# Design review: a minibinder against a DUF930 domain

The target is a DUF930 domain-containing protein from Hyphomicrobiales.

Target sequence: MVKPRKMLSESVLDDRRSVGVRKALSELAPAERVEQLCNLEAMAQVAEWNGDLRPDRIIAYAMAVTHFNGTSFTAEGAALHSREDWYKLQFKCDLTPNRQKVVAFEFQVGEAIPREDWQEFSLPDEGEPSD

Starting binder sequence: VNLNDLFDMIAKSWLDPEFLKTEKFYFEKIRELREKAKKGENPEELKKLAEKYVEEYHKLWREFLEKKKPKFKKLRKEFRR

Computed backbone of the complex, before any changes:
């Protein structure tokens, strides 16, 4: 597991270009907001960790159910989308008591999921937009 | 982190609460069907039904992304300001 010392999601959310992200998060039910905030932290951390990856989507429950205990959200079977591939991902996300900020994070990016397995995990083949 | 490297993540964050709820429903339903198939409860019928739900989810996902295309183009221009 990679254990970064610096959390990234707050600075990403505070940027003026993230007004849409802040609005989308504010409209979610509390459990969904925690999940999506943790997904945001994971995507930012993976991008910082490996410059060849351009994370744009996580399905936290793709390969295993997630767990939320107290202020700790754990995804042991997540799938991460980057460019044209889905990667195995696991992460643990610890939040403040009011659940508004990530305070600790650890993750591991696994192998690309073979395309023949995408159906088994319901992973969409999105293709890139023409523009 | 460089926000230009996170553009696609930021742009796709326009996914709305109803679509996220629908997505979770499909993943949960498909998992239930596949677990029942492993237990031998009409396994071929349940596998075919799970595959039908996957196809429905992928269709809904593609339709959602197509609705968002104009917003993605607008955000790309504004993101570089």
């Amino acid at each position: 597991m990679v254990k970064p010392r610096k959390m990234l999601s707050e600075s990403v959310l505070d940027d003026r270009r993230s007004v849409g992200v802040r609005k989308a998060l504010s409209e979610l039910a509390p459990a969904e907001r925690v999940e999506q905030l943790c997904n945001l932290e994971a995507m930012a951390q993976v991008a910082e960790w490996n410059g060849d990856l351009r994370p744009d989507r996580i399905i936290a429950y793709a390969m295993a159910v997630t767990h939320f205990n107290g202020t700790s959200f754990t995804a042991e079977g997540a799938a991460l989308h980057s460019r044209e591939d889905w990667y195995k991902l696991q992460f643990k996300c610890d939040l403040t008591p009011n659940r508004q900020k990530v305070v600790a994070f650890e993750f591991q990016v696994g192998e690309a999921i073979p395309r023949e397995d995408w159906q088994e995990f319901s992973l969409p083949d999105e293709g890139e937009p023409s523009d | 982190v460089n926000l230009n490297d996170l553009f696609d993540m930021i742009a796709k964050s326009w996914l709305d609460p109803e679509f996220l709820k629908t997505e979770k429903f499909y993943f949960e339903k498909i998992r239930e069907l596949r677990e029942k198939a492993k237990k031998g409860e009409n396994p071929e019928e349940l596998k075919k039904l799970a595959e039908k739900y996957v196809e429905e989810y992928h269709k809904l996902w593609r339709e959602f992304l197509e609705k968002k295309k104009p917003k993605f183009k607008k955000l790309r221009k504004e993101f570089r300001r």

All structures and effects on binding described here are computational predictions, not measurements.

## Step 1: L15E

L15E is predicted to be unfavorable for binding. Binder loop residue L15 only grazes target A24, whereas glutamate meets target Q36 and forms a salt bridge with R57. Helix 1 loses contacts with target V12 and L40, which may outweigh the new charge pair. The starting design remains the baseline.

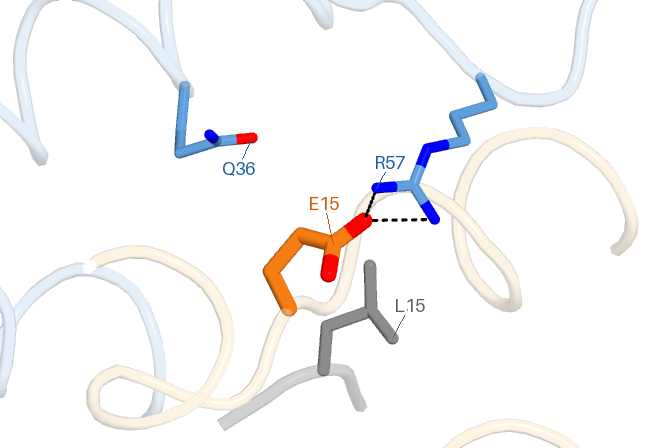
L15E beside target Q36 and R57, with the old side chain gray, the new one orange and target residues blue. These views use one predicted model apiece and draw its polar contacts as dashes; the discussion ignores those that don't recur across predictions.

## Step 2: K12Y/F79E

In the K12Y/F79E variant, the binder's predicted hold on the target is weaker. Its loop gives up salt bridges to target D56 and E126, and position 79 in helix 3 leaves target R17. Neither new side chain finds a steady partner, and the binder shifts. Either replacement could be responsible, and both are dropped.

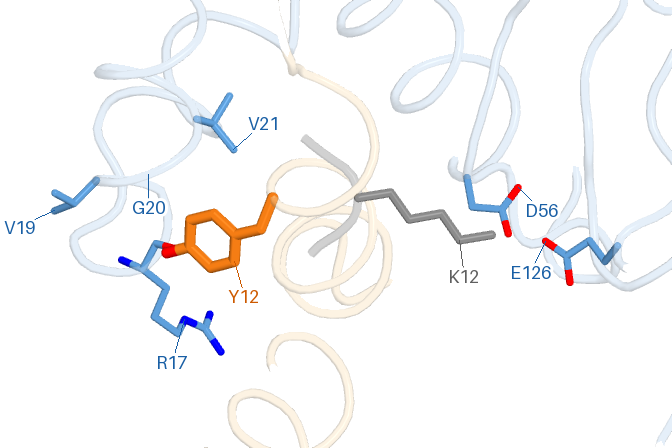
K12Y, with target residues including R17, D56 and E126.

## Step 3: I30N

The computed consequence of I30N is greatly weakened binding, and it is discarded. Binder I30 in helix 2 only brushes target S122, yet the variant cannot be placed reliably on the target. Contacts do not explain this; a polar side chain may disturb the binder's own hydrophobic packing.

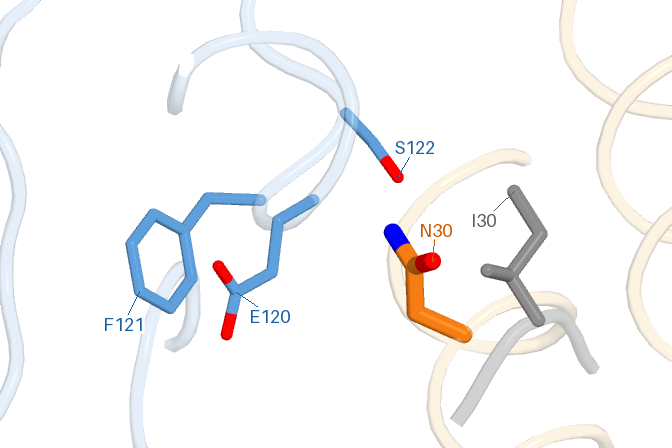
I30N laid onto the baseline pose, near target E120, F121 and S122.

## Step 4: K73E

With K73E, modelled binding is essentially unchanged from the baseline. The helix 3 lysine rests against target D131, while glutamate makes no lasting contact, so that interaction appears dispensable. The replacement is not kept.

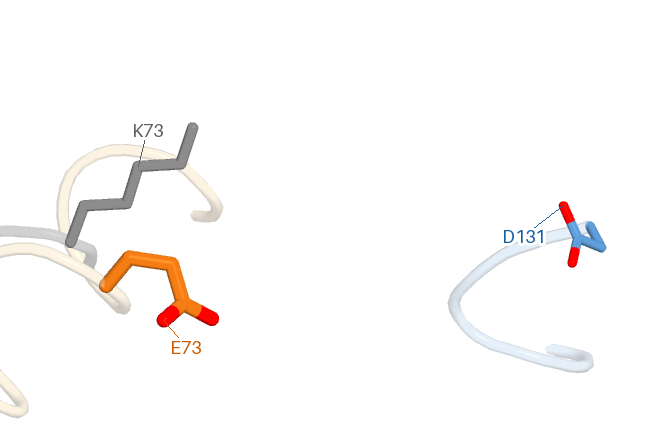
K73E and target D131.

## Step 5: E23W/H58W

E23W/H58W leaves predicted affinity far below the baseline. Binder E23 in helix 2 normally pairs with target R57 and hydrogen bonds to Y61, while binder H58 in helix 3 bonds to the target backbone at S122 and L123. The variant has no reliable docking arrangement, so the two effects cannot be separated here. Neither is adopted.

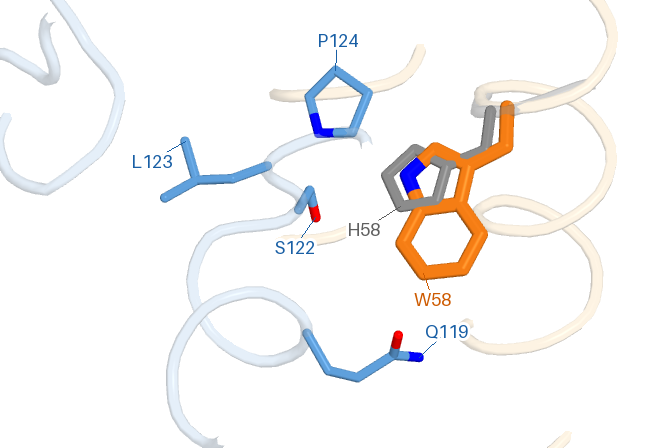
H58W with target Q119, S122, L123 and P124.

## Step 6: M9Y/K12F/K21G

M9Y/K12F/K21G is predicted to be neutral for binding. In helix 1, Y9 keeps methionine's contacts with target L40 and M43 and adds V21 and D56. Binder F12 loses the lysine's salt bridges, and position 21 in helix 2 has no steady partner either way. Gains and losses may cancel, and the baseline stands.

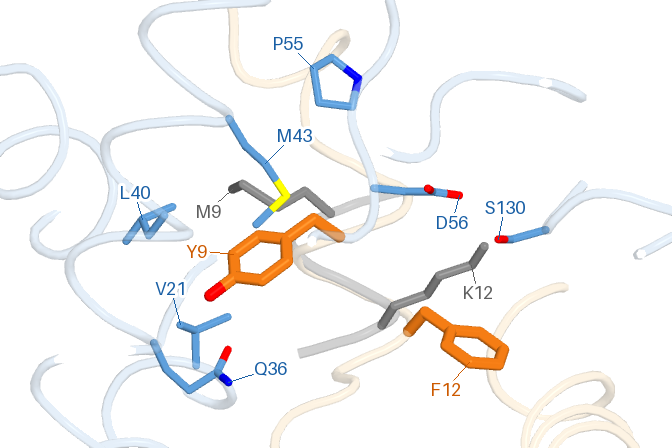
M9Y and K12F, with target residues including V21, L40, M43 and D56.

## Step 7: R31M

In the R31M variant, the binder's modelled hold is weaker. The helix 2 arginine hydrogen bonds to the backbone of target Y61 and lies against A64 and V65. Methionine cannot donate that bond and loses the packing too, which probably explains the decline. Arginine stays.

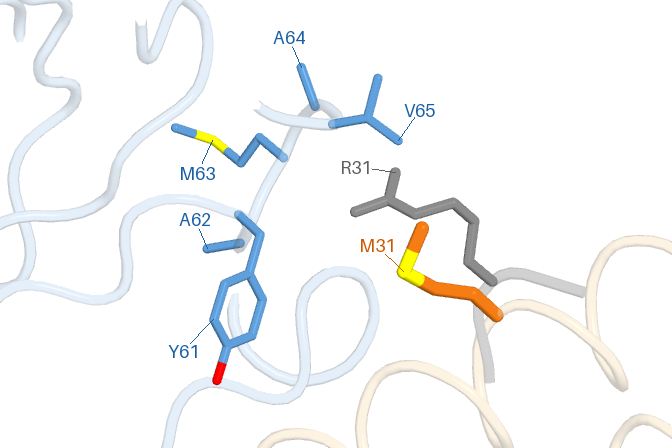
R31M beside target residues Y61 through V65.

## Step 8: V1F

The expected consequence of V1F is preserved binding. At the binder's N-terminus, phenylalanine turns glancing contacts with target L8, V12 and E48 into real packing, with a backbone hydrogen bond to E48. Binder L3 meanwhile loses target R17. With no net benefit, the replacement is left out.

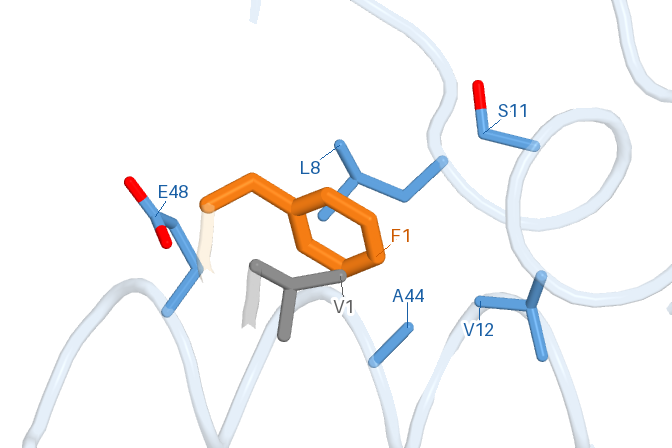
V1F among target L8, S11, V12, A44 and E48.

## Step 9: N4E/L15E/H58W

With N4E/L15E/H58W, predicted binding stays level with the baseline, which is retained. Binder position 4 in helix 1 loses faint contacts with target R17 and R54, and position 15 still only skims target A24. Binder W58 preserves histidine's backbone bonds and adds packing against target Q119. Its tolerance here points toward E23W, or the pairing, as the problem in step 5.

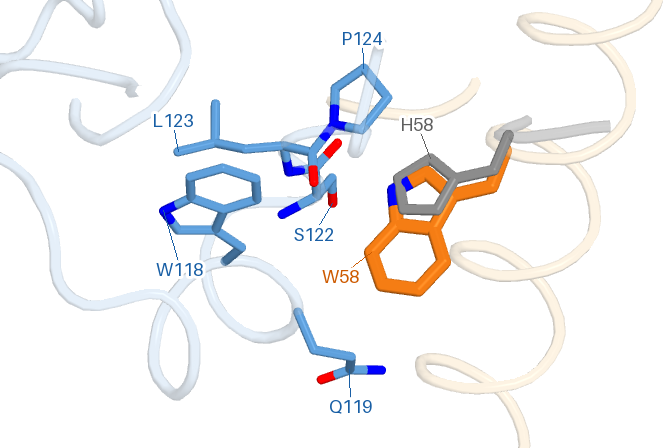
H58W with target W118, Q119, S122, L123 and P124.

## Step 10: M9I/K12Y/W61D

M9I/K12Y/W61D improves predicted affinity over the baseline. Binder I9 keeps the hydrophobic contacts with target L40 and M43. Binder Y12 trades lysine's salt bridges for a hydrogen bond to target Q36 and packing against M43. In helix 3, D61 replaces tryptophan's packing against target R57 with a salt bridge, keeping P124 but no longer resting on E126.

All three replacements enter the baseline, and none can be credited alone. The same tyrosine finds no partner in step 2, so its role appears to depend on context.

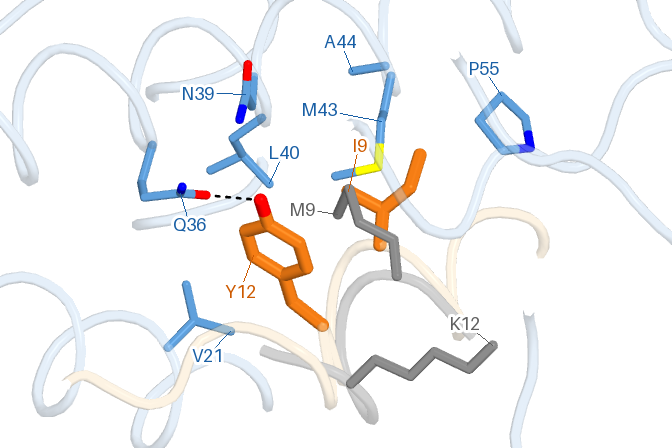
M9I and K12Y, with target residues including Q36, L40 and M43.

## Step 11: P17V/E23F/F27I

P17V/E23F/F27I is predicted to be strongly unfavorable for binding. Within helix 2, V17 still meets target L28, but F23 cannot make glutamate's polar bonds to target R57 and Y61. Binder I27 keeps target I59 and Y61 while losing A62 and S122. Weakening two neighboring anchors plausibly explains the large drop, and the set is rejected.

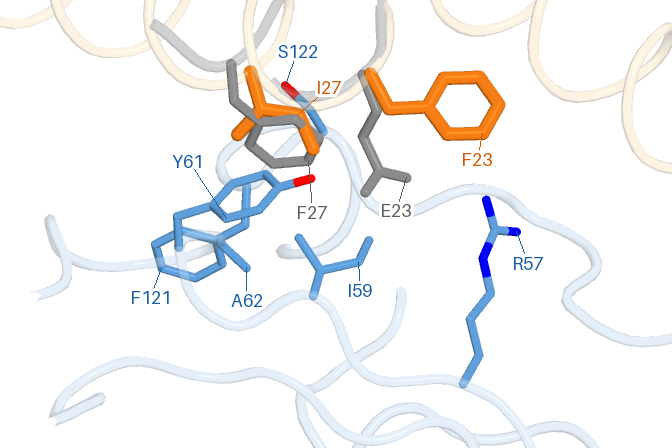
F27I and E23F, with target residues including R57, I59, Y61, A62 and S122.

## Step 12: I9M/F72W

In the I9M/F72W variant, the binder's computed hold is about the same. Binder M9 retains target M43 but loses L40, while W72 in helix 3 extends from target P129 onto S130 and D131. These effects may offset each other, and neither replacement is carried forward.

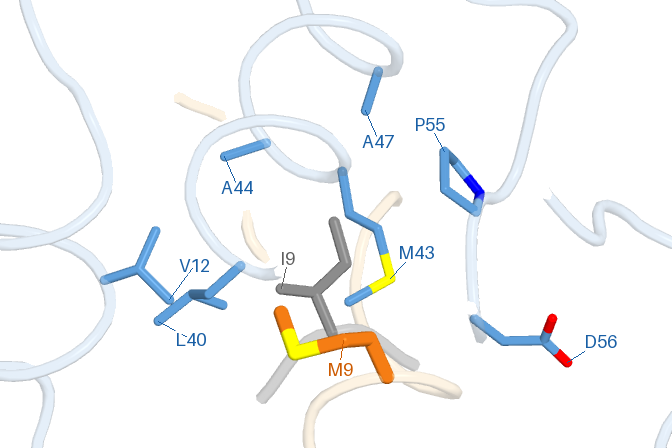
I9M, with target residues including L40, M43 and A44.

## Step 13: D5V/P17V/F27L

The predicted consequence of D5V/P17V/F27L is weakened binding. Binder V5 in helix 1 gains target A47, and V17 adds target E27. However, binder L27 misses target A62 and S122, as isoleucine does, and binder E23 loses target Y61. This suggests the aromatic ring matters, although P17V accompanies both replacements at position 27. The baseline is unchanged.

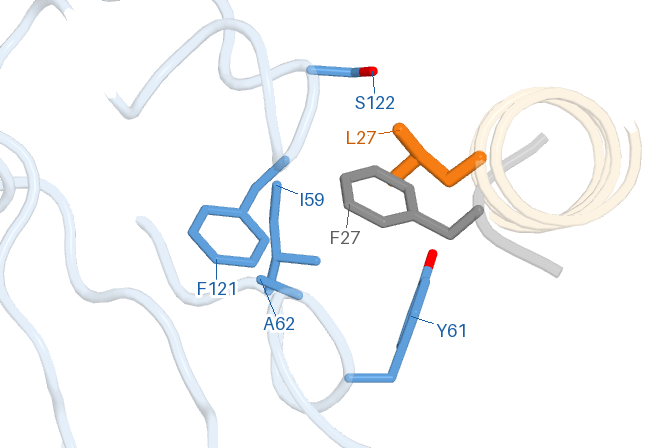
F27L with target I59, Y61, A62, F121 and S122.

## Step 14: I10M/E23Q/K73G

With I10M/E23Q/K73G, expected binding remains near the baseline, and the set is not adopted. The binder shifts: its position 10 leaves target R17 and takes over target L40 and M43 from binder I9, while G73 releases target D131. Binder Q23 hydrogen bonds to target R57 and Y61, suggesting that polar bonding can substitute for the salt bridge.

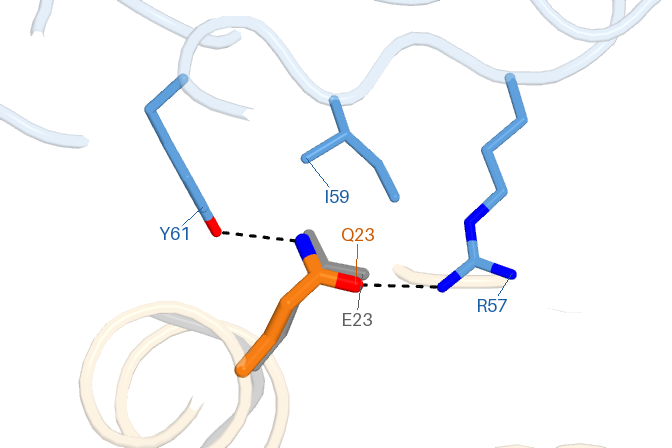
E23Q with target R57, I59 and Y61.

## Step 15: E23V/Y57E

E23V/Y57E lowers predicted affinity relative to the baseline. Binder V23 is short and nonpolar, and loses the bonds to target R57 and Y61. In helix 3, binder E57 gives up tyrosine's hydrogen bond to target R57 and its packing against P124. Either loss could account for the result, and both replacements are dropped.

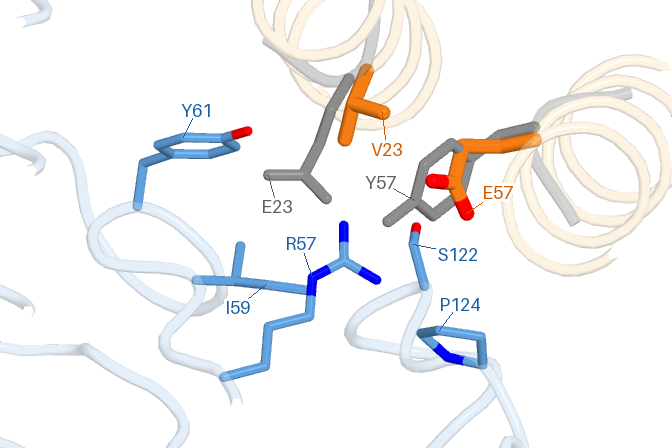
E23V and Y57E with target R57, I59, Y61, S122 and P124.

## Step 16: L3I/F72M/K73T

L3I/F72M/K73T is computed to be neutral for binding. Binder position 3 loosens against target V12 and D15, while positions 72 and 73 let go of target P129 and D131. These contacts appear to contribute little in this form. The baseline is kept.

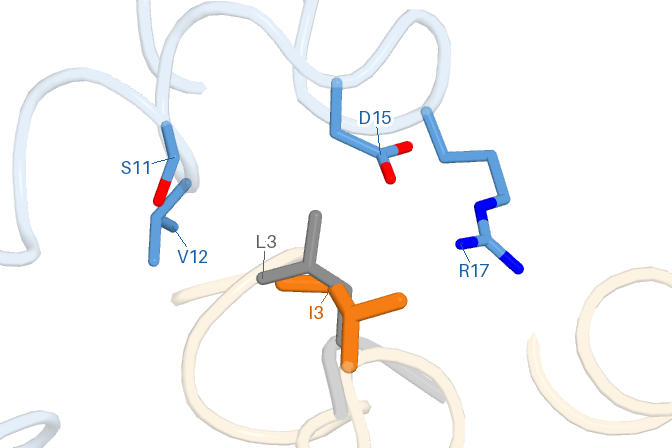
L3I near target S11, V12, D15 and R17.

## Step 17: D5Q

In the D5Q variant, the binder's predicted hold is stronger. Aspartate in helix 1 scarcely reaches target R54, whereas glutamine rests against target A47 and hydrogen bonds to the backbone of A47 and L53. Its extra length and donor amide probably make this possible. D5Q joins the baseline.

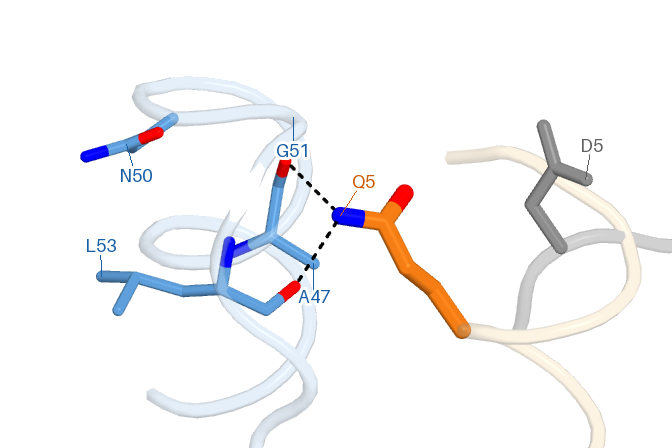
D5Q with target A47, N50, G51 and L53.

## Step 18: N4E/F72R

The modelled consequence of N4E/F72R is strengthened binding, and both replacements are kept. Binder E4 turns a marginal contact with target R54 into a salt bridge. Binder position 72 moves from target E128 to P129 and pairs with D131. Complementary charges plausibly explain the gain, but neither replacement is tested alone, and E4 makes no such bridge in step 9.

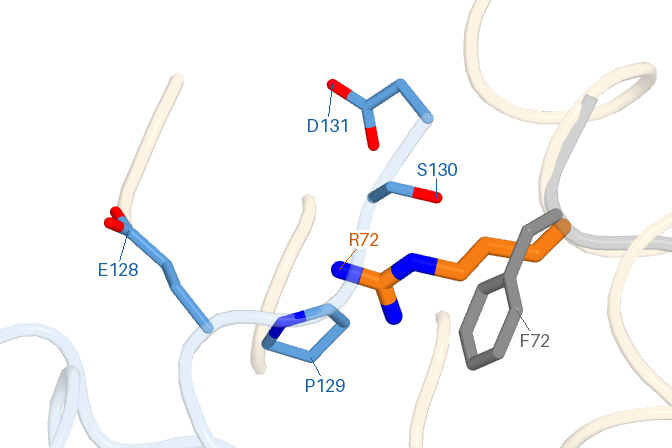
F72R beside target E128, P129, S130 and D131.

## The final design

The best design carries N4E/D5Q/M9I/K12Y/W61D/F72R. It is predicted to bind far better than the starting design, with a confidently modelled interface.

Final binder sequence: VNLEQLFDIIAYSWLDPEFLKTEKFYFEKIRELREKAKKGENPEELKKLAEKYVEEYHKLDREFLEKKKPKRKKLRKEFRR

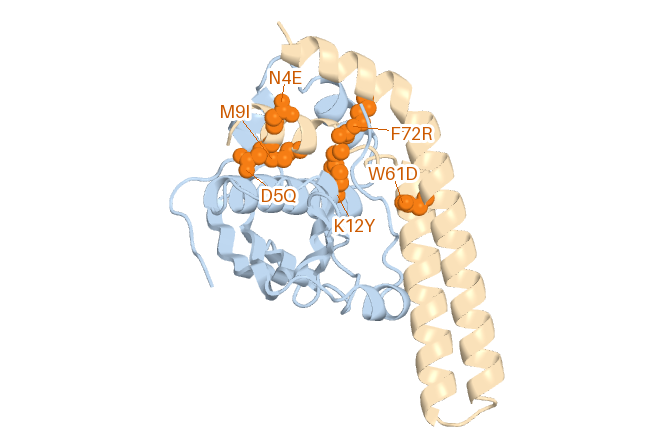
The final complex, with the target pale blue, the binder pale orange and side chains that differ from the start as orange spheres.

## What this target wants from a binder

The predictions favor polar partners around target R57 and Y61: glutamate or glutamine at binder position 23, tyrosine at 57, aspartate at 61, and arginine at 31 to reach the target backbone. Binder F27 supplies aromatic packing against target I59, Y61, A62 and S122. Binder R34, never varied, and H58 bond to the target backbone between Q119 and L123, with tryptophan tolerated at 58 in one combination.

In helix 1 and the following loop, they favor a hydrophobic side chain at position 9 against target L40 and M43, glutamine at 5 for backbone hydrogen bonds, and, in the final context, tyrosine at 12. Binder E4 and R72 together complement target R54 and D131, while positions 1, 3 and 73 appear permissive.

The predictions disfavor asparagine at binder position 30, methionine at 31 and glutamate at 15 on its own. Every variant with a hydrophobic residue at 23 or an aliphatic one at 27 also fares worse, though always alongside other replacements. An added salt bridge or a larger side chain does not by itself ensure better predicted binding, so each needs weighing against the contacts it displaces.